Tuning a nanobody against an ABM domain protein

The surface covered by this nanobody consisted of an alanine-rich helix bearing a phenylalanine and an arginine, together with neighbouring strands, helices and loops. It belonged to an ABM domain-containing protein from the Terrabacteria group.

Target sequence: MLHVRFQRVRPDKVERLRAWMTELAGRADEVRETFAQEGVHAEKAWLIHTADGVVLAYALIVDDIDAAFAAHRASTLPIDHEHAAVMQEIDGGPLDVEQIWEMLAKE

Starting nanobody sequence: QVQLQESGGGLVQAGGSLRLSCAASGSTVSDLDIGWYRQAPGKQRELVAVIVGSYIIYADSVKGRFTISRDNAKNTVYLQMDSLRPEDTAVYYCNAALDYKSGREYWGQGTQVTVSS

Predicted complex (target, then binder):
Amino acid sequence: MLHVRFQRVRPDKVERLRAWMTELAGRADEVRETFAQEGVHAEKAWLIHTADGVVLAYALIVDDIDAAFAAHRASTLPIDHEHAAVMQEIDGGPLDVEQIWEMLAKE
Amino acid sequence: QVQLQESGGGLVQAGGSLRLSCAASGSTVSDLDIGWYRQAPGKQRELVAVIVGSYIIYADSVKGRFTISRDNAKNTVYLQMDSLRPEDTAVYYCNAALDYKSGREYWGQGTQVTVSS
């Protein structure tokens, strides 16, 4: 399934997030290991620069998002603990986002 | 804002039981990924039990002894702890998370559980 979410990024932490994404690119084997644990098949992220701040858009193709999150919360992999710490550091709060359409090609 | 308040900790003898409660406000517990972590002195915080959607996960060290449950009418999550051991001595924290890997999570202040031999 496709899962998409949005959150604000603290303005002073945007470069921290970029540095972390660069580090993840150099740790691809570890990333694939946690993807396998979570049933994640693909992931993309964007920074959206607006007059009111920076928004992180986060999209993934995943078997079951609740199972993926449960696996993440139970994970003992160092990369998962590091990722959780980075996300806590950079989070600038929620956005009021309304999903207005979803369709699956197959039931 | 989500606020979490733990209760039910205390001193108990080995083999005894305690029930911890985590009362949530600011959100409905059915909308949260909520659970319990614990931290013993000199140790890292560890997962005890968590509810994520329809999934329940327990740490191996507590399986068969601890039971997590949710009461939507009271907006409360419980941890029933049976057959307690001295090794279960820790501060127990309620934790709630809103979204997959967003970093958005809330912690209670913790409740002490002490199991004497």

All structures and outcomes were computed, by predicting and comparing complexes, and none was measured. Residues are numbered sequentially along each chain, without an antibody numbering scheme. Each variant was built on and compared with the working design, meaning the best design up to that point, initially the starting nanobody.

Under the paired CDR3 mutations Gly103Tyr and Arg104Glu, the binder's predicted affinity fell sharply. Gly103 had grazed the target's Met87 and Gln88, while Arg104 had rested against its Asp91 and Pro94. The variant could not be placed reliably on the target, so its contacts were unknown. A ring may have been too bulky for the glycine's space, and glutamate may have been repelled by Asp91, but this variant could not separate the two. Neither mutation was kept.

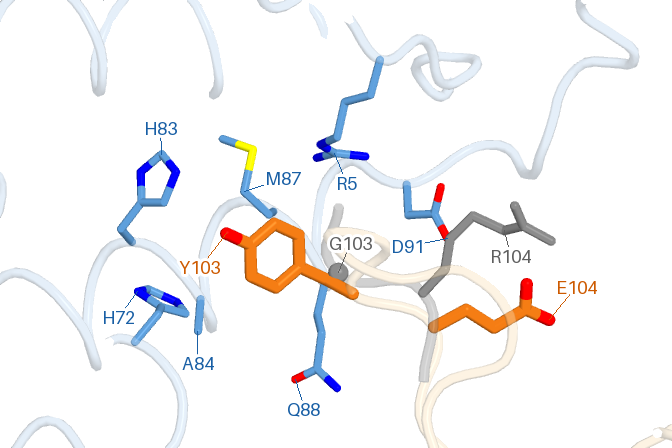
Gly103Tyr and Arg104Glu, with old side chains in gray, new ones in orange, and target residues including Met87, Gln88 and Asp91 in blue. Dashes in these pictures mark polar contacts in a single prediction; some don't hold up in repeat predictions, and the text doesn't count them.

After Thr28Ile in CDR1, the binder was expected to bind much as before. Neither threonine nor isoleucine made a lasting contact with the target, so trading a hydroxyl for more hydrocarbon presumably mattered little. The working design retained Thr28.

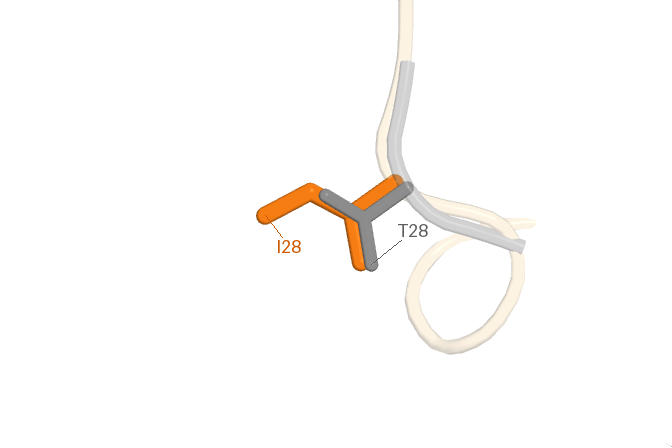
Thr28Ile, with no target residue near enough to be drawn.

Introducing Tyr100His into CDR3 lowered the predicted affinity. The tyrosine had nestled among the target's Glu38, Leu60, Ile65, Ala68 and Phe69, hydrogen bonding to Glu38 and making a backbone hydrogen bond with Arg5. No dependable binding arrangement emerged for the variant. Histidine is aromatic too, but being shorter and more polar, it probably suited this largely hydrophobic pocket less well. Tyr100 stayed.

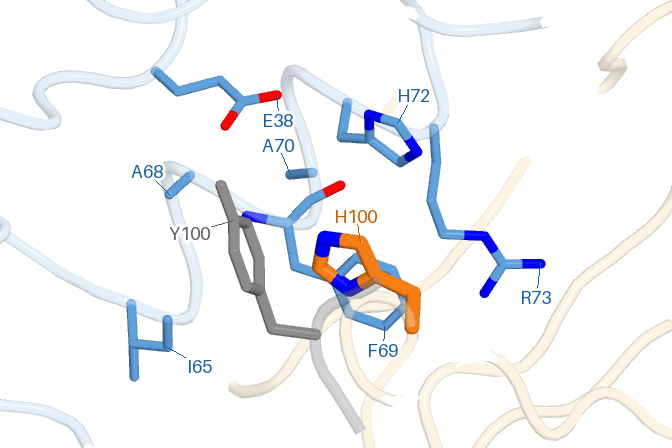
Tyr100His laid onto the earlier design's pose, with target residues including Glu38, Ile65, Ala68 and Phe69.

For Ser54Lys in CDR2, the computed effect on binding was about neutral. Serine had no stable partner on the target, and lysine only brushed its Asp64. Elsewhere, the binder's Leu47 gained contact with the target's Arg73, while Tyr100 stopped packing against Glu38. Opposite charges that meet so loosely may contribute little, and the mutation was left out.

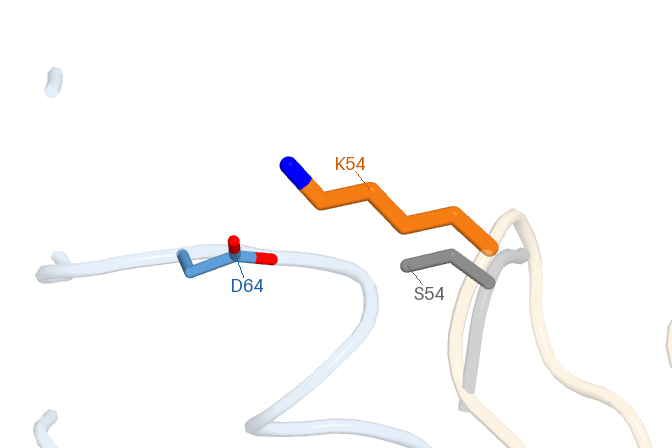
Ser54Lys beside the target's Asp64.

On its own, Gly103Tyr made the binder's predicted grip on the target weaker. Where glycine had lain lightly against the target's Met87 and Gln88, the tyrosine variant had no trustworthy placement. The ring may have crowded that helix, or CDR3 may have needed glycine's backbone freedom. The loss was smaller than with Arg104Glu included, suggesting that the charge reversal had done additional harm. Gly103 remained.

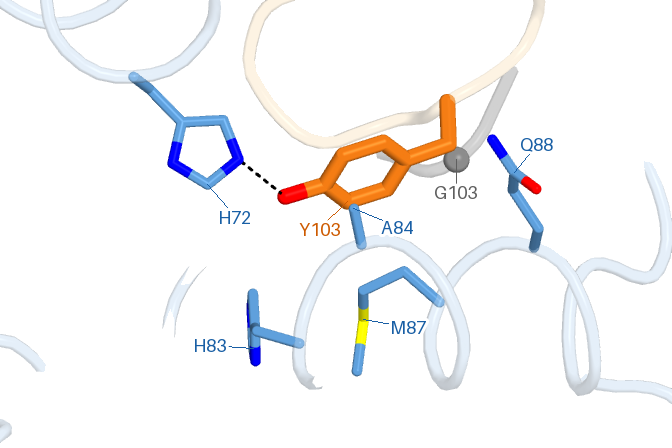
Gly103Tyr with the target's His72, His83, Ala84, Met87 and Gln88.

The prediction for Asp33Ser in CDR1 together with Leu98Val in CDR3 was a large gain in binding. Asp33 had leaned on the target's Phe69 and shared a backbone hydrogen bond with its Arg73. Serine preserved both and added a further hydrogen bond to Arg73. Val98 just reached Phe69, whereas leucine had made no consistent contact. The binder's Ala97 also settled against Arg73, and its Arg104 formed a salt bridge with the target's Asp91.

The smaller side chains may have let the loops fit more closely around the helix, although this comparison could not divide the credit. Both mutations entered the working design.

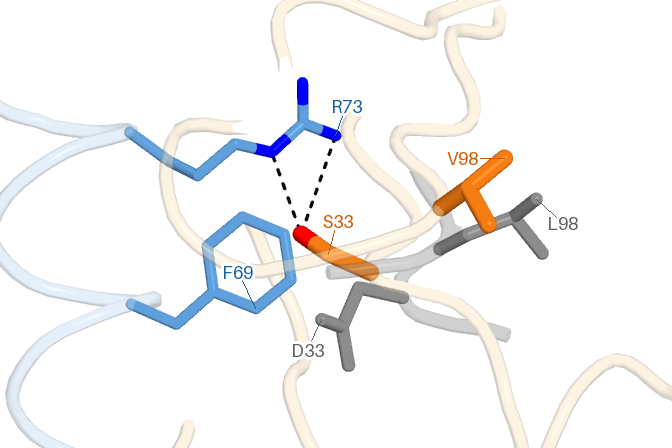
Asp33Ser and Leu98Val with the target's Phe69 and Arg73.

Under Tyr100Arg, the modelled affinity of this new working design dropped steeply. The variant found no reliable position, leaving unknown what became of the tyrosine's contacts. Arginine could in principle pair with the target's Glu38, but it would also bring a charge among Leu60, Ile65 and Phe69, and the cost of burying it there plausibly dominated. The mutation was discarded.

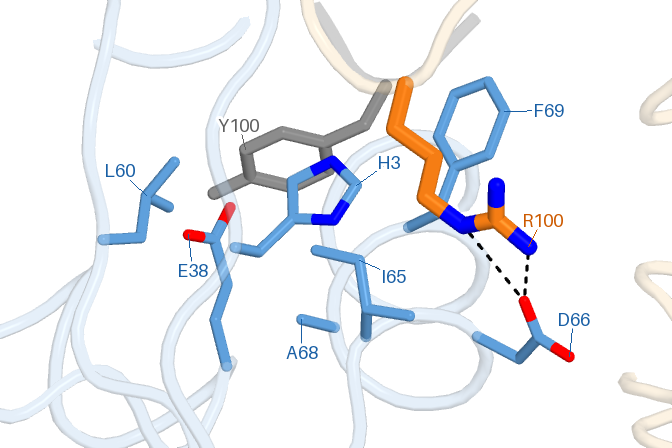
Tyr100Arg with target residues including Glu38, Leu60, Ile65 and Phe69.

After Tyr100Ser and Ser102Ile, both in CDR3, the binder was expected to bind far more loosely. Tyr100 had filled its pocket, and Ser102 had made a backbone hydrogen bond with Gln7 on a target strand. The new complex was too uncertain to read. A serine at position 100 would probably leave the pocket mostly empty, and a branched isoleucine might disturb the loop beside the strand, but their shares were unresolved. Neither was carried forward.

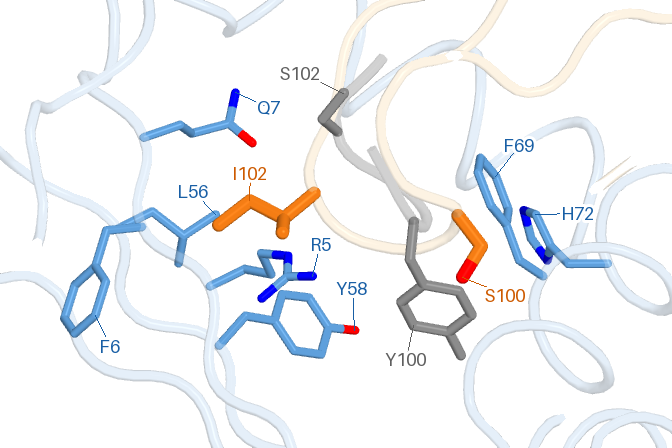
Tyr100Ser and Ser102Ile with target residues including Arg5, Gln7, Tyr58 and Phe69.

Introducing Ile57Lys into CDR2 raised the predicted affinity. Isoleucine had lain against the target's Ala70 and Ala74, and lysine did the same, so the contacts did not explain the gain. One possibility was that lysine's hydrocarbon stem covered the alanines while its charged tip faced water. Lys57 joined Ser33 and Val98 in the working design.

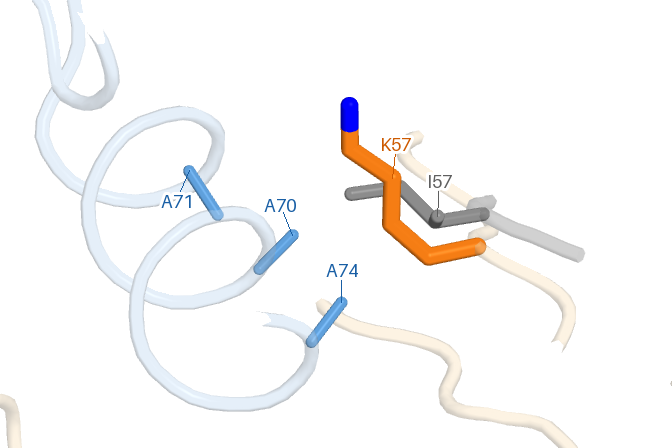
Ile57Lys with the target's Ala70, Ala71 and Ala74.

For Ser33Asp, which restored the original CDR1 residue, the computed effect on binding was unfavorable. Aspartate kept the contact with the target's Phe69 and the backbone hydrogen bond with Arg73, but lost serine's packing and additional hydrogen bond to that arginine. A hydrogen bond from the binder's framework Tyr37 to Arg73 also disappeared, as did Tyr100's packing against Glu38, although Arg104 gained contact with Asp91.

Because Val98 was unchanged, this variant isolated a benefit of Ser33, which stayed. An acid near an arginine looks attractive, yet here the fit of a small hydroxyl apparently mattered more than opposite charge.

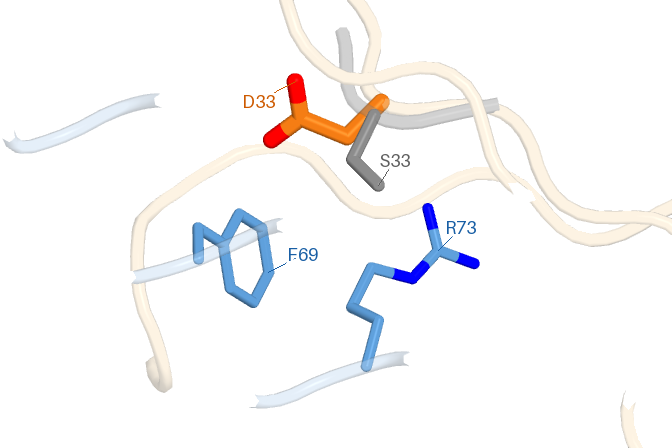
Ser33Asp with the target's Phe69 and Arg73.

Together, Tyr100Asn and Arg104Lys in CDR3 made the modelled binding much worse. In the working design, Tyr100 occupied the pocket beside the target's Glu38 and Arg104 touched its Pro94. The variant could not be positioned with confidence. Lysine conserved the positive charge, whereas asparagine gave up a large nonpolar surface, making position 100 the likelier, though unproven, cause. Both mutations were dropped.

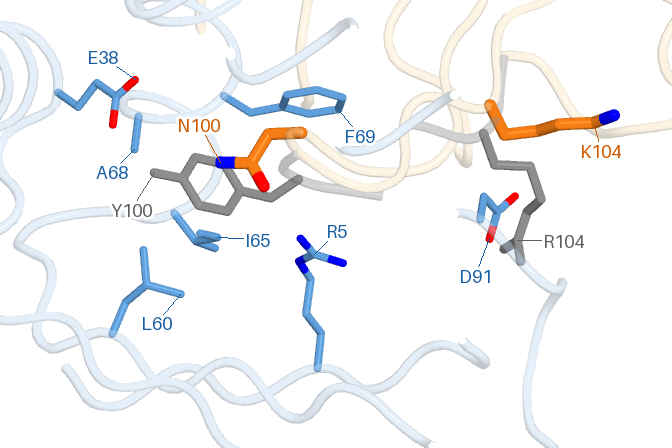
Tyr100Asn and Arg104Lys with target residues including Glu38, Leu60, Phe69 and Asp91.

The prediction for Ser33Thr in CDR1 with Val52Ser in CDR2 was a large loss of binding. Thr33 still met the target's Phe69 but had none of serine's interactions with Arg73. Val52 had covered Asp66, Phe69 and Ala70 on the target helix, while Ser52 touched only Asp66, to which it hydrogen bonded. The binder's Val50 and Tyr55 both gained contact with Ala70 but let go of Arg73 and Asp64, respectively.

The new hydrogen bond apparently could not make up for what was lost along the helix. Neither mutation could be blamed alone, and neither was kept.

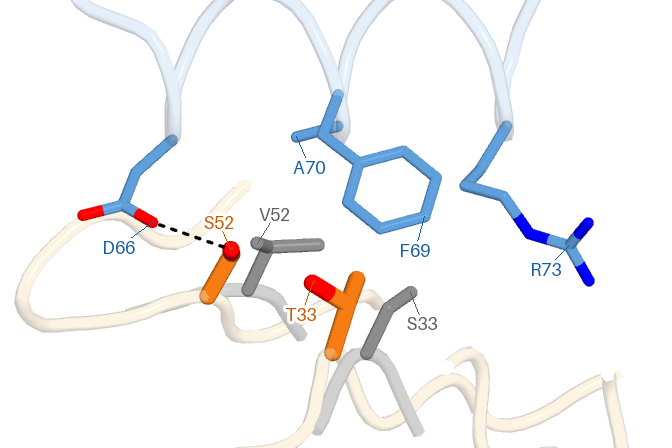
Ser33Thr and Val52Ser with the target's Asp66, Phe69, Ala70 and Arg73.

Under Tyr100Leu, the predicted affinity moved downward. Leucine preserved the backbone hydrogen bond with the target's Arg5 and the packing against Ile65, Ala68 and Phe69, and it also touched His72. However, it reached neither Leu60 nor Glu38. Nearby, the binder gained a hydrogen bond from Asp99 to the target's His3, a salt bridge from Lys101 to Glu43, and contact from Ser102 to Arg5, without offsetting the loss.

Hydrophobicity thus seemed enough to seat the loop, while tyrosine additionally offered length and a hydroxyl for Glu38. The working design kept Tyr100.

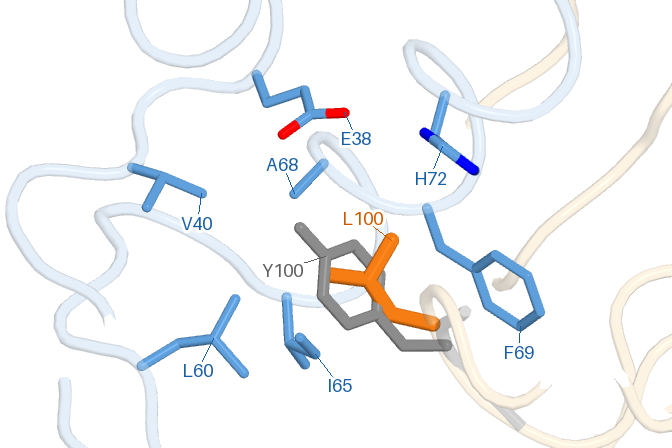
Tyr100Leu with target residues including Glu38, Leu60, Ile65, Phe69 and His72.

After Ser33Leu in CDR1 and Asn95Tyr in CDR3, the binder was expected to hold the target far more weakly. Leu33 lay against the target's Phe69 and Arg73 but lacked serine's hydrogen bonds. Tyr95 hydrogen bonded to Arg73, as asparagine had, and also pressed against it. The binder's Tyr37 gained a hydrogen bond to that arginine's backbone, and Glu105 formed a salt bridge with it, but Val50 lost Arg73 and Val52 lost Ala70.

The two larger side chains may together have pushed part of CDR2 away from the helix, at a cost the new polar contacts did not repay. The pair was set aside.

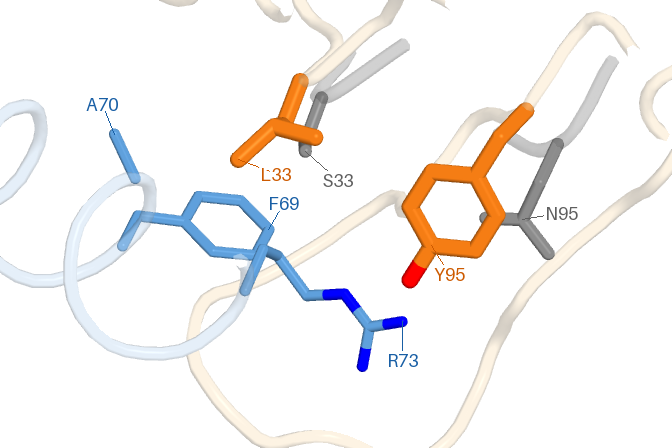
Ser33Leu and Asn95Tyr with the target's Phe69, Ala70 and Arg73.

Introducing Ile34Leu into CDR1 left the predicted affinity about where it was. Isoleucine had only skimmed the target's Arg73, and leucine made no persistent contact. The binder's Ser33 lost its backbone hydrogen bond with Arg73, while Glu105 gained a salt bridge to that residue and Arg104 touched the target's Asp91. These shifts may have balanced out, and Ile34 was retained.

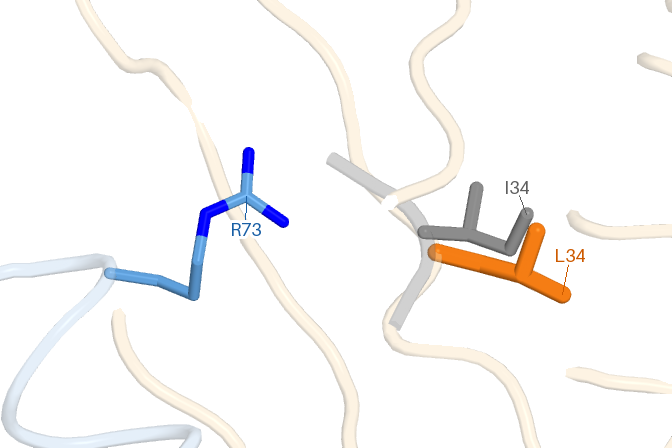
Ile34Leu with the target's Arg73.

For Asp99Asn in CDR3, the computed effect on binding was unfavorable. Aspartate had made only glancing contact with the target's Arg5 and Phe69, whereas asparagine packed against Arg5, so the contacts alone did not explain the decline. Removing a negative charge near that arginine may have weakened an attraction that needed no close contact. Asp99 stayed.

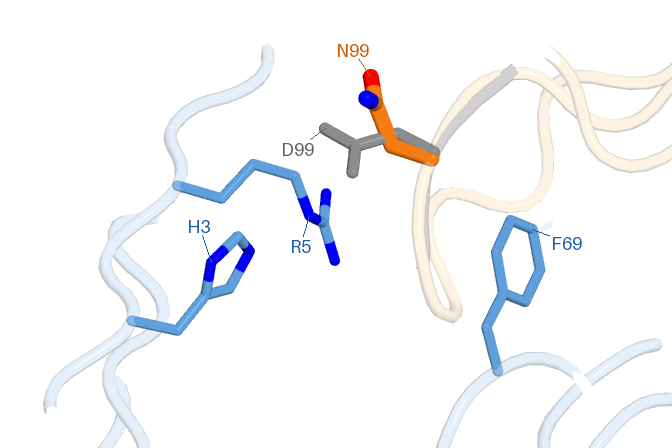
Asp99Asn with the target's His3, Arg5 and Phe69.

The best design overall carried Asp33Ser, Ile57Lys and Leu98Val. It was predicted to bind far better than the starting nanobody, with moderate confidence in its modelled interface.

Final nanobody sequence: QVQLQESGGGLVQAGGSLRLSCAASGSTVSDLSIGWYRQAPGKQRELVAVIVGSYIKYADSVKGRFTISRDNAKNTVYLQMDSLRPEDTAVYYCNAAVDYKSGREYWGQGTQVTVSS

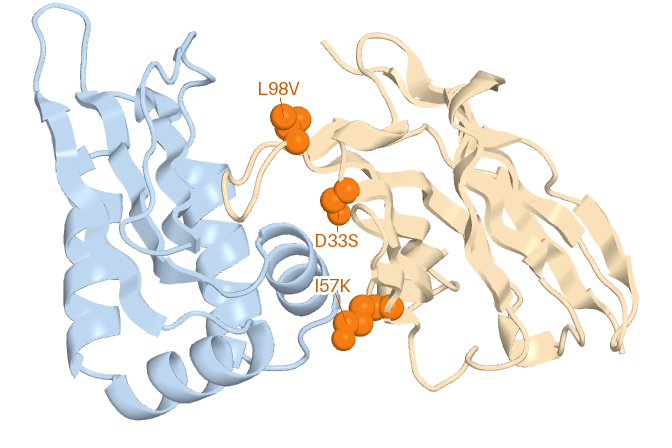
The whole final complex, with the target in pale blue, the binder in pale orange, and the side chains of Ser33, Lys57 and Val98 as orange spheres.

Against this target, the predictions favored a binder that engaged two neighbouring sites. At the pocket and strands, they favored tyrosine at binder position 100, with a ring for the target's Leu60, Ile65, Ala68 and Phe69 and a hydroxyl for Glu38. The binder's Lys101 supplied a salt bridge to the same glutamate, and backbone hydrogen bonds tied positions 100 to 102 to the target's Arg5 and Gln7. On either side, aspartate was preferred to asparagine at 99, and glycine to tyrosine at 103.

Along the helix, they favored a small hydrogen-bonding serine at binder position 33, which surrounded the target's Arg73 together with Tyr37, Val50, Asn95 and Ala97. The binder's Val52 gave nonpolar cover to Phe69 and Ala70, Tyr55 hydrogen bonded to Asp64, and lysine was preferred at 57, over the target's alanines. Val98 was carried along without a separate test, and the mutations tried at 28, 34 and 54 made little difference. The predictions argued against replacing Tyr100, neutralizing Asp99, adding bulk at 103, especially with an acid at 104, and enlarging residue 33 alongside a small polar residue at 52 or a bulky one at 95.